# An antibody against an AbiEi family antitoxin domain

The surface this antibody covers is a patch of helices and loops, with a glutamate beside two aromatic rings and further polar and charged side chains around them. It belongs to a type IV toxin-antitoxin system AbiEi family antitoxin domain-containing protein from Bacteroidales.

Target sequence: METNKDMLKDGFIKSRDTDKKSYRKLLHATKVGEVTRLKRGVYATEDALANTMIDVEKIVPGGILCLYSAWNFYEMTTQTPSAYFIAINRDRKVVVPDFPDIQLVYQNANILSIGCIETQIQDFKVSIYNKERCVCDAIKYRNKIGIDVMAEVLSSYLKASGRNIELLRTYAEQLRVLSSLRRYLEIQL

Starting antibody Fv: VH: QVQLVQSGAEVKKPGASVKVSCKASGYTFTSYSMHWVRQAPGQGLEWIGYIVHVDDNTYYNQKFKNRVTMTRDTSTSTAYMELSRLRSEDTAVYYCARLPTGITRLRGSKTIWGQGTTLTVSS VL: DIQMTQSPSSLSASVGDRVTITCKASQSVTTLGNSNLNWYQQKPGKAPKLLIYAASNLQSGVPSRFSGSGSGTDFTLTISPVQAEDFATYYCQQELNNQYTFGAGTKLELK

Folding the sequences together gives this model.
Amino acid sequence: METNKDMLKDGFIKSRDTDKKSYRKLLHATKVGEVTRLKRGVYATEDALANTMIDVEKIVPGGILCLYSAWNFYEMTTQTPSAYFIAINRDRKVVVPDFPDIQLVYQNANILSIGCIETQIQDFKVSIYNKERCVCDAIKYRNKIGIDVMAEVLSSYLKASGRNIELLRTYAEQLRVLSSLRRYLEIQL
Amino acid sequence: QVQLVQSGAEVKKPGASVKVSCKASGYTFTSYSMHWVRQAPGQGLEWIGYIVHVDDNTYYNQKFKNRVTMTRDTSTSTAYMELSRLRSEDTAVYYCARLPTGITRLRGSKTIWGQGTTLTVSS
Amino acid sequence: DIQMTQSPSSLSASVGDRVTITCKASQSVTTLGNSNLNWYQQKPGKAPKLLIYAASNLQSGVPSRFSGSGSGTDFTLTISPVQAEDFATYYCQQELNNQYTFGAGTKLELK
């Protein structure tokens, strides 16, 4: 457990913070799959990377996993997120870490909590939007993400066994996307 | 080490059902979806379906949709695939697999395959 | 339902050759510039190994002699130069709309 503790701060290390022996060990660990190179000079264990990708509270206290991050988590799209998308109140000021790449999604207080649930992943509580909110957000942001991505998310949701169309309609009204939802449902049907 | 260990070979008659198990170890089972793929003798890979890690929703290849059920038991880190109304053309090796997609690619995860379960369907 | 057609079904090459394998989808698998297509290698008696993801991205640990290209419906895996260890069967796989369809495979044999 403690073999590379000085080299791996919370399971992360920058190569410039290593001496020659430690760097050689880091390169070997990467070659054999014990750590992953995230970008030039930055390495992580699989567990550290997985925890960081899920531990929203450590990254942005009070944040809610949303958009591409939530869609990917539910496997509603195969688009690989370019960053971690975290919803926060528009009035907050947050200093994000150098890694991972964070995209803050500012929300008005009156809609921030719509569809927010807590789930347990490993040892972490994760605040995330449920699938109905995810669909509404795909529609709301369709001009930024593209109609094809929005359609992928909607199609995935409609195929799911656990869908709740009444809840979806309720959220769509609250998020002011109900007319758009109805139009896209007609196209999908 | 990360591995997927499948149940042993099965011999079945047409019309029967089979349930194959896949026990995961060496990684956090609930962080990854599980796929099932088969390969008939001398044939290519055929994707059957998968079960989503966060909510157990399933998506199936349409060819199998009415005959396959995928489940899992998170307390034992075991995934299951049940195929019903077996036919002779279901004779194949069945694999469970952890396939990197989306966020799992970002985590640098590699493909992990079970050793395979041979199913023979004959009268 | 997206069908994947690979060609050729088999081919022979010598070490040092440049080899091209094609894969055609029955409908576009590209969404906003992200091509939902992977390439796998399978050697006899071994599990498949991911080579290329998102049409052109080389998986970690895969030699740079492998490359992928294409978009929409037409995709290509290129091996240049072919090495002795590269004879195997190659599969494309699309991953759009919660479906993970493989092509029928292309067997690469050394002359």

All structures and binding changes here are computed predictions, not measurements. Antibody residues carry H: for the heavy chain or L: for the light, numbered sequentially along each chain; target residues have no prefix. Each design is made from the best so far, called the baseline, and compared with it.

## Around Glu75 and Gln79

What do H:H53W and L:T31A do to affinity for the target?

Result: They lower predicted affinity sharply. In the baseline, H:His53 of CDR-H2 hydrogen-bonds to Glu75, while L:Thr31 of CDR-L1 bonds to Gln79 through its backbone and rests against Asp148 and Val149. Tryptophan may crowd the glutamate and alanine may leave a gap, but no reliable bound structure emerges to check either idea. The starting design remains the baseline.

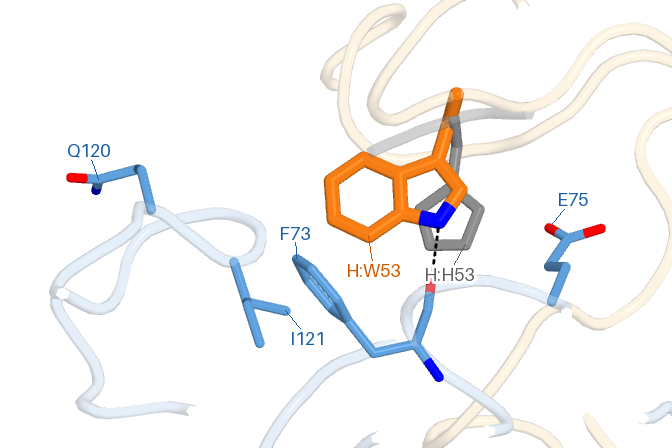
H:H53W is shown near Phe73, Glu75, Gln120 and Ile121, with the old side chain gray, the new one orange and target residues blue. Throughout, dashed lines are the polar contacts of just the one model drawn; some don't hold up in repeat predictions, and the text doesn't count them.

Do H:V54L and H:R107L disrupt the antibody's association with the target?

Result: Yes, association is predicted to be badly disrupted, and neither is kept. H:Val54 of CDR-H2 sits against Phe73 and Tyr74, and H:Arg107 of CDR-H3 against Met53. Leucine seems chemically suited to such neighbours, so shape or lost charge may be the trouble, though the new contacts are uncertain.

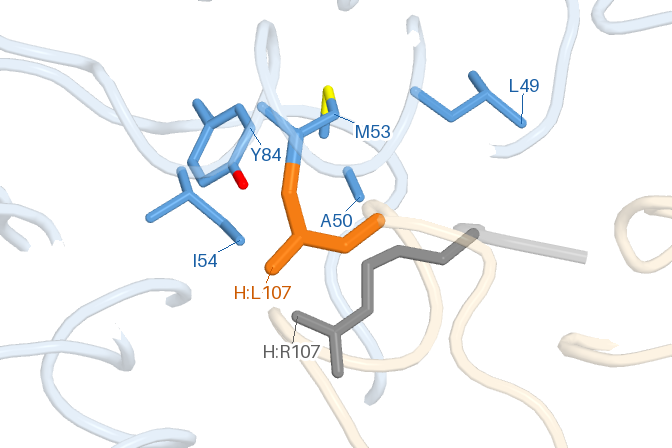
H:R107L is shown with Leu49, Ala50, Met53, Ile54 and Tyr84.

Do L:N34G and L:Y100V give better affinity than the baseline has?

Result: No, predicted affinity is far poorer, so the baseline stands. L:Asn34 of CDR-L1 lies against Gln79, whereas L:Tyr100 of CDR-L3 only grazes Glu75 and Thr78. Both replacements remove bulk, which could leave these loops less well supported.

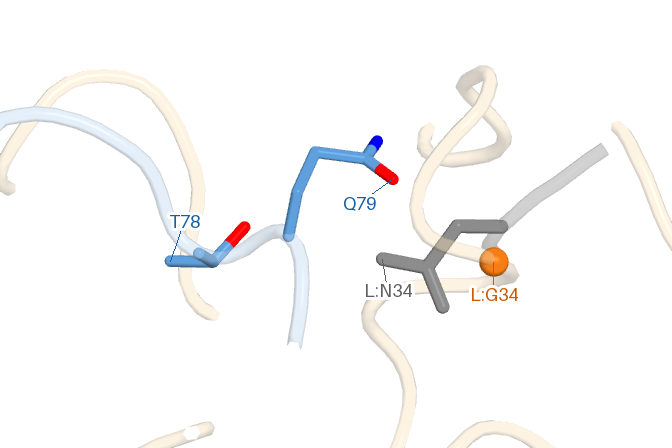
L:N34G is laid onto the baseline structure beside Thr78 and Gln79.

What happens to affinity with H:S31I and H:Y50L?

Result: Predicted affinity falls steeply, and the pair is dropped. H:Ser31 of CDR-H1 hydrogen-bonds to Gln122, and H:Tyr50 of CDR-H2 to Glu75. Hydrocarbon side chains cannot make these bonds, a plausible cause that cannot be pinned on either position.

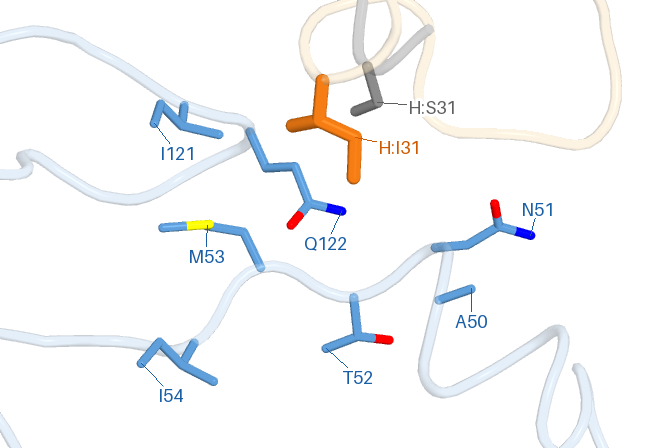
H:S31I is shown near Ala50 through Ile54, Ile121 and Gln122.

Is association disrupted by H:H53L together with L:L32M?

Result: Yes, modelled association suffers severely, leaving the baseline in place. Leucine cannot reproduce the bond from H:His53 to Glu75. L:Leu32 of CDR-L1 nestles against Ile145, Gly146 and Val149, where a more flexible methionine may fit less well. Both designs replacing H:His53 fare badly, but each also changes the light chain.

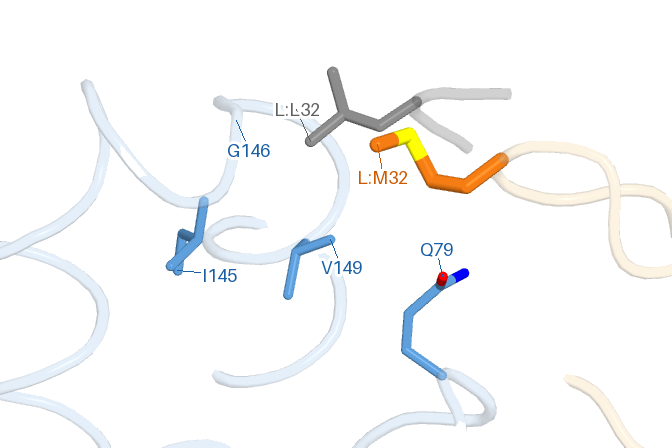
L:L32M is shown with Gln79, Ile145, Gly146 and Val149.

Does a design with H:S33D and H:Y50I surpass the baseline in affinity?

Result: No, its computed affinity is much poorer, and it is set aside. H:Ser33 of CDR-H1 and H:Tyr50 both hydrogen-bond to Glu75. Isoleucine removes a donor, and aspartate would bring a negative charge toward the glutamate, probably repelling it.

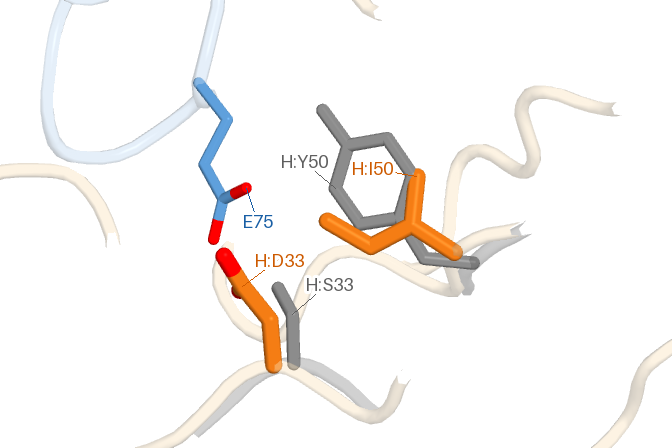
H:S33D and H:Y50I are laid onto the baseline structure around Glu75.

## Lys131, the Ser156 region and neighbouring contacts

What do H:N57Y and L:N98D do to affinity?

Result: They greatly lower predicted affinity and are not carried forward. H:Asn57 of CDR-H2 hydrogen-bonds to Ser161, and L:Asn98 of CDR-L3 to Ser156 and the backbone of Glu75. Aspartate keeps asparagine's shape but lacks its hydrogen-bond donor, and tyrosine may be too long to bond to Ser161.

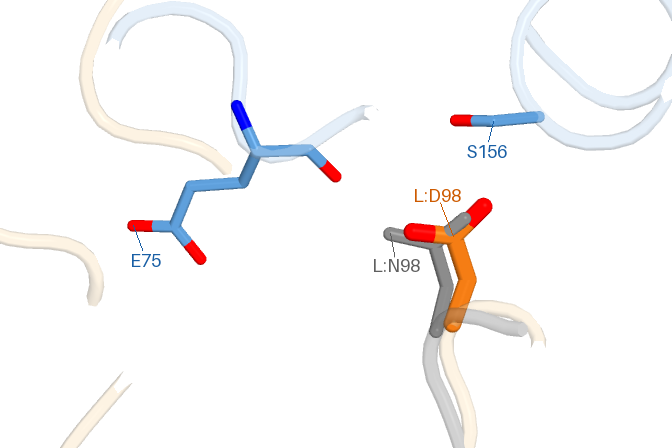
L:N98D is overlaid on the baseline beside Glu75 and Ser156.

Do H:Y59R and L:N97Y disrupt association?

Result: Yes, the prediction is a major disruption, and the baseline holds. H:Tyr59 of CDR-H2 hydrogen-bonds to the side chain and backbone of Ser156, a geometry that flexible arginine may not reproduce. L:Asn97 of CDR-L3 merely brushes Glu152 and Lys159, so its contacts say little about how a ring would fit.

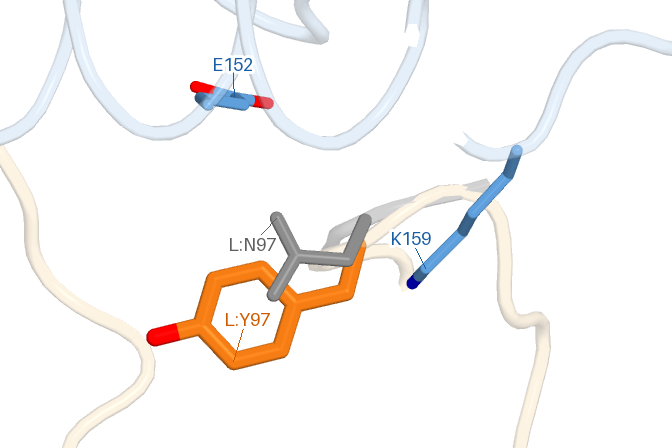
L:N97Y is overlaid on the baseline near Glu152 and Lys159.

Paired instead with H:D55H, does L:N97Y give better affinity than the baseline has?

Result: No, expected affinity is again far poorer, and neither is retained. H:Asp55 of CDR-H2 forms a salt bridge with Lys131, for which histidine lacks the negative charge. L:N97Y could contribute to both losses, but it is never tried alone.

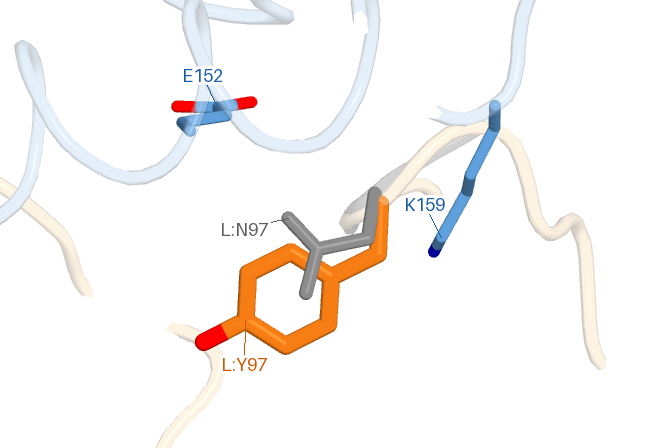
L:N97Y from this design is placed on the baseline structure with Glu152 and Lys159.

How does affinity respond to H:S31T and L:N34T?

Result: Predicted affinity drops a long way, so both are discarded. Threonine keeps a hydroxyl like the one H:Ser31 offers Gln122, but adds a methyl group. It also lacks the amide of L:Asn34, which lies by Gln79. These contacts do not readily explain so large a loss.

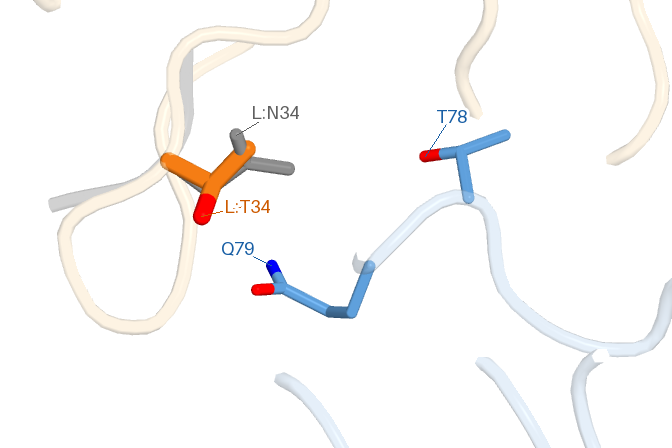
L:N34T is overlaid on the baseline next to Thr78 and Gln79.

Do H:T28N and H:S33R interfere with association?

Result: Yes, computed association is heavily impaired, and the baseline is unchanged. H:Thr28 of CDR-H1 leans on Gln122, and H:Ser33 bonds to Glu75. Arginine might seem a natural partner for glutamate, yet designs with either charge in place of H:Ser33 do poorly. Space may be tight there, although the accompanying replacements could be responsible.

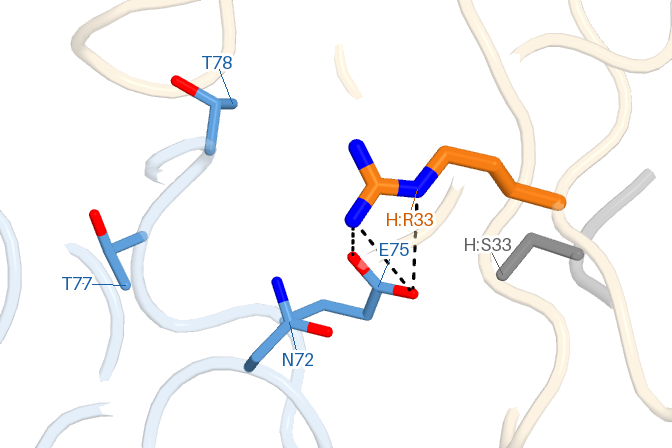
H:S33R is shown with Asn72, Glu75, Thr77 and Thr78.

Do H:D55Q and H:Y59T improve on the baseline's affinity?

Result: No, modelled affinity is much poorer, and the starting design stays. Neutral glutamine cannot keep the salt bridge to Lys131, and threonine is probably too short to reach Ser156 as H:Tyr59 does. Staying polar may not be enough when charge and reach change.

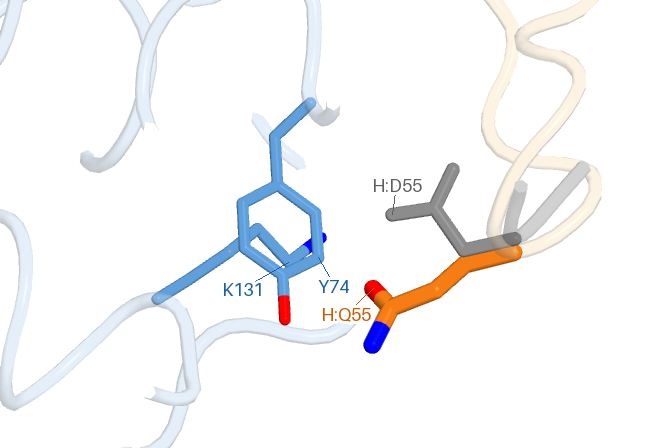
H:D55Q is laid onto the baseline structure near Tyr74 and Lys131.

## The surfaces facing CDR-H3 and CDR-L1

What do H:Y27E and H:I103P do to affinity for the target?

Result: They raise predicted affinity, and this design becomes the baseline. Neither H:Tyr27 nor the glutamate replacing it in CDR-H1 makes a steady target contact. In CDR-H3, H:Ile103 touches Met53 and Asn72 and bonds to Asn72 through its backbone; proline, which has no backbone NH, keeps only the packing against Asn72.

The antibody also shifts on the target. H:Asn57 gains a hydrogen bond to the backbone of Gly162, H:Tyr59 settles against Ala160 and L:Asn36 against Thr78, while L:Thr31 leaves Val149. Proline may stiffen its loop in a way that favors this seating, but its effect cannot be separated from that of H:Y27E.

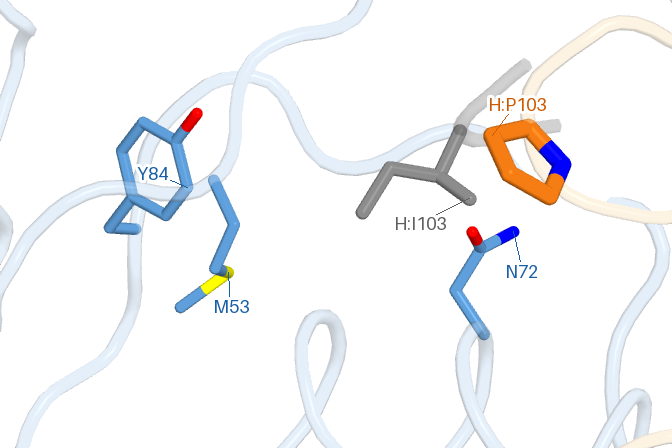
H:I103P is shown with Met53, Asn72 and Tyr84.

Do H:L106R and L:T31V disrupt association?

Result: No, association is predicted to be promoted, and both join the baseline. H:Leu106 of CDR-H3 only skims Thr80, and arginine touches Thr78 and Thr80 just as lightly. L:Val31 retains the backbone bond to Gln79 and adds packing against Glu152. Valine preserves threonine's branched shape, unlike the earlier alanine, so shape may matter more here than the hydroxyl. The arginine may also contribute.

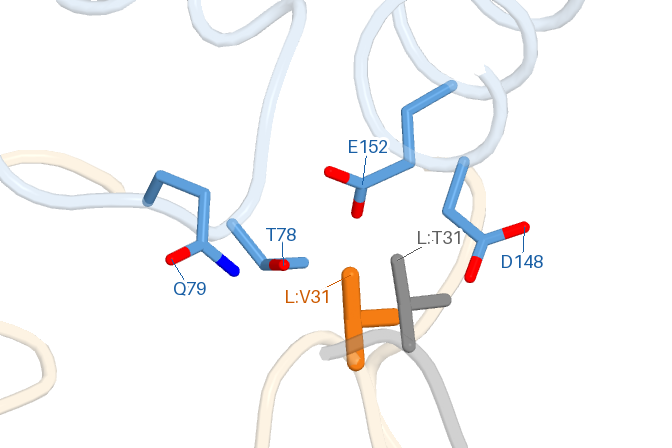
L:T31V is shown with Thr78, Gln79, Asp148 and Glu152.

Do H:D55G and L:L32F give better affinity than this baseline has?

Result: No, predicted affinity is far poorer, and neither is adopted. Glycine removes the side chain that pairs with Lys131. L:Leu32 now rests against Gln79 and Val149, where phenylalanine may be too bulky, though the altered antibody cannot be placed with confidence.

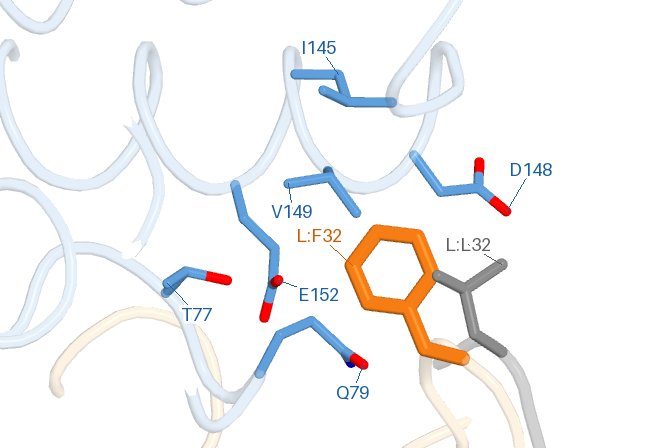
L:L32F is overlaid on the baseline near Gln79, Ile145, Asp148, Val149 and Glu152.

## The whole interface

The best design carries H:Y27E, H:I103P, H:L106R and L:T31V. Its predicted binding is far better than that of the starting design, and its interface is modelled with moderate confidence.

Final sequence: VH: QVQLVQSGAEVKKPGASVKVSCKASGETFTSYSMHWVRQAPGQGLEWIGYIVHVDDNTYYNQKFKNRVTMTRDTSTSTAYMELSRLRSEDTAVYYCARLPTGPTRRRGSKTIWGQGTTLTVSS VL: DIQMTQSPSSLSASVGDRVTITCKASQSVTVLGNSNLNWYQQKPGKAPKLLIYAASNLQSGVPSRFSGSGSGTDFTLTISPVQAEDFATYYCQQELNNQYTFGAGTKLELK

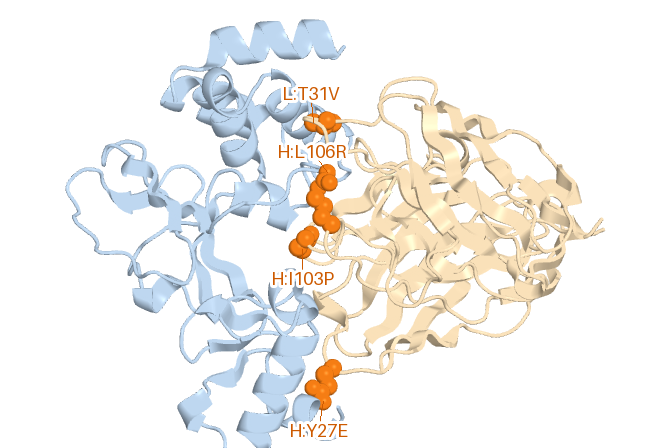
The final complex is shown with the target pale blue, the antibody pale orange and side chains that differ from the start as orange spheres.

What does this target want from a binder? Since replacements always come in pairs, each positional preference is an inference. At Glu75, the predictions favor neutral hydrogen-bond donors: the small hydroxyl of H:Ser33, the longer reach of H:Tyr50 and, for the target backbone, the amide of L:Asn98. Compact hydrophobic side chains sit alongside, H:Val52 against Glu75 and H:Val54 against Phe73 and Tyr74.

They also favor the negative charge of H:Asp55 opposite Lys131, the ring and hydroxyl of H:Tyr59 along Ser156 to Ala160, and polar H:Asn57 and H:Thr58 at Ser161. Around Gln79, Val149 and Glu152, the preferred combination is branched, nonpolar L:Val31 and L:Leu32 with the amide of L:Asn34, which now hydrogen-bonds to Gln79.

There appears to be more freedom in parts of CDR-H3, and the starting bonds to Glu46 and Gln122 are absent from the final model, as is the one from H:His53 to Glu75. The predictions argue against removing the hydroxyls at Glu75, neutralizing the partner of Lys131, or disturbing the bonds to Ser156.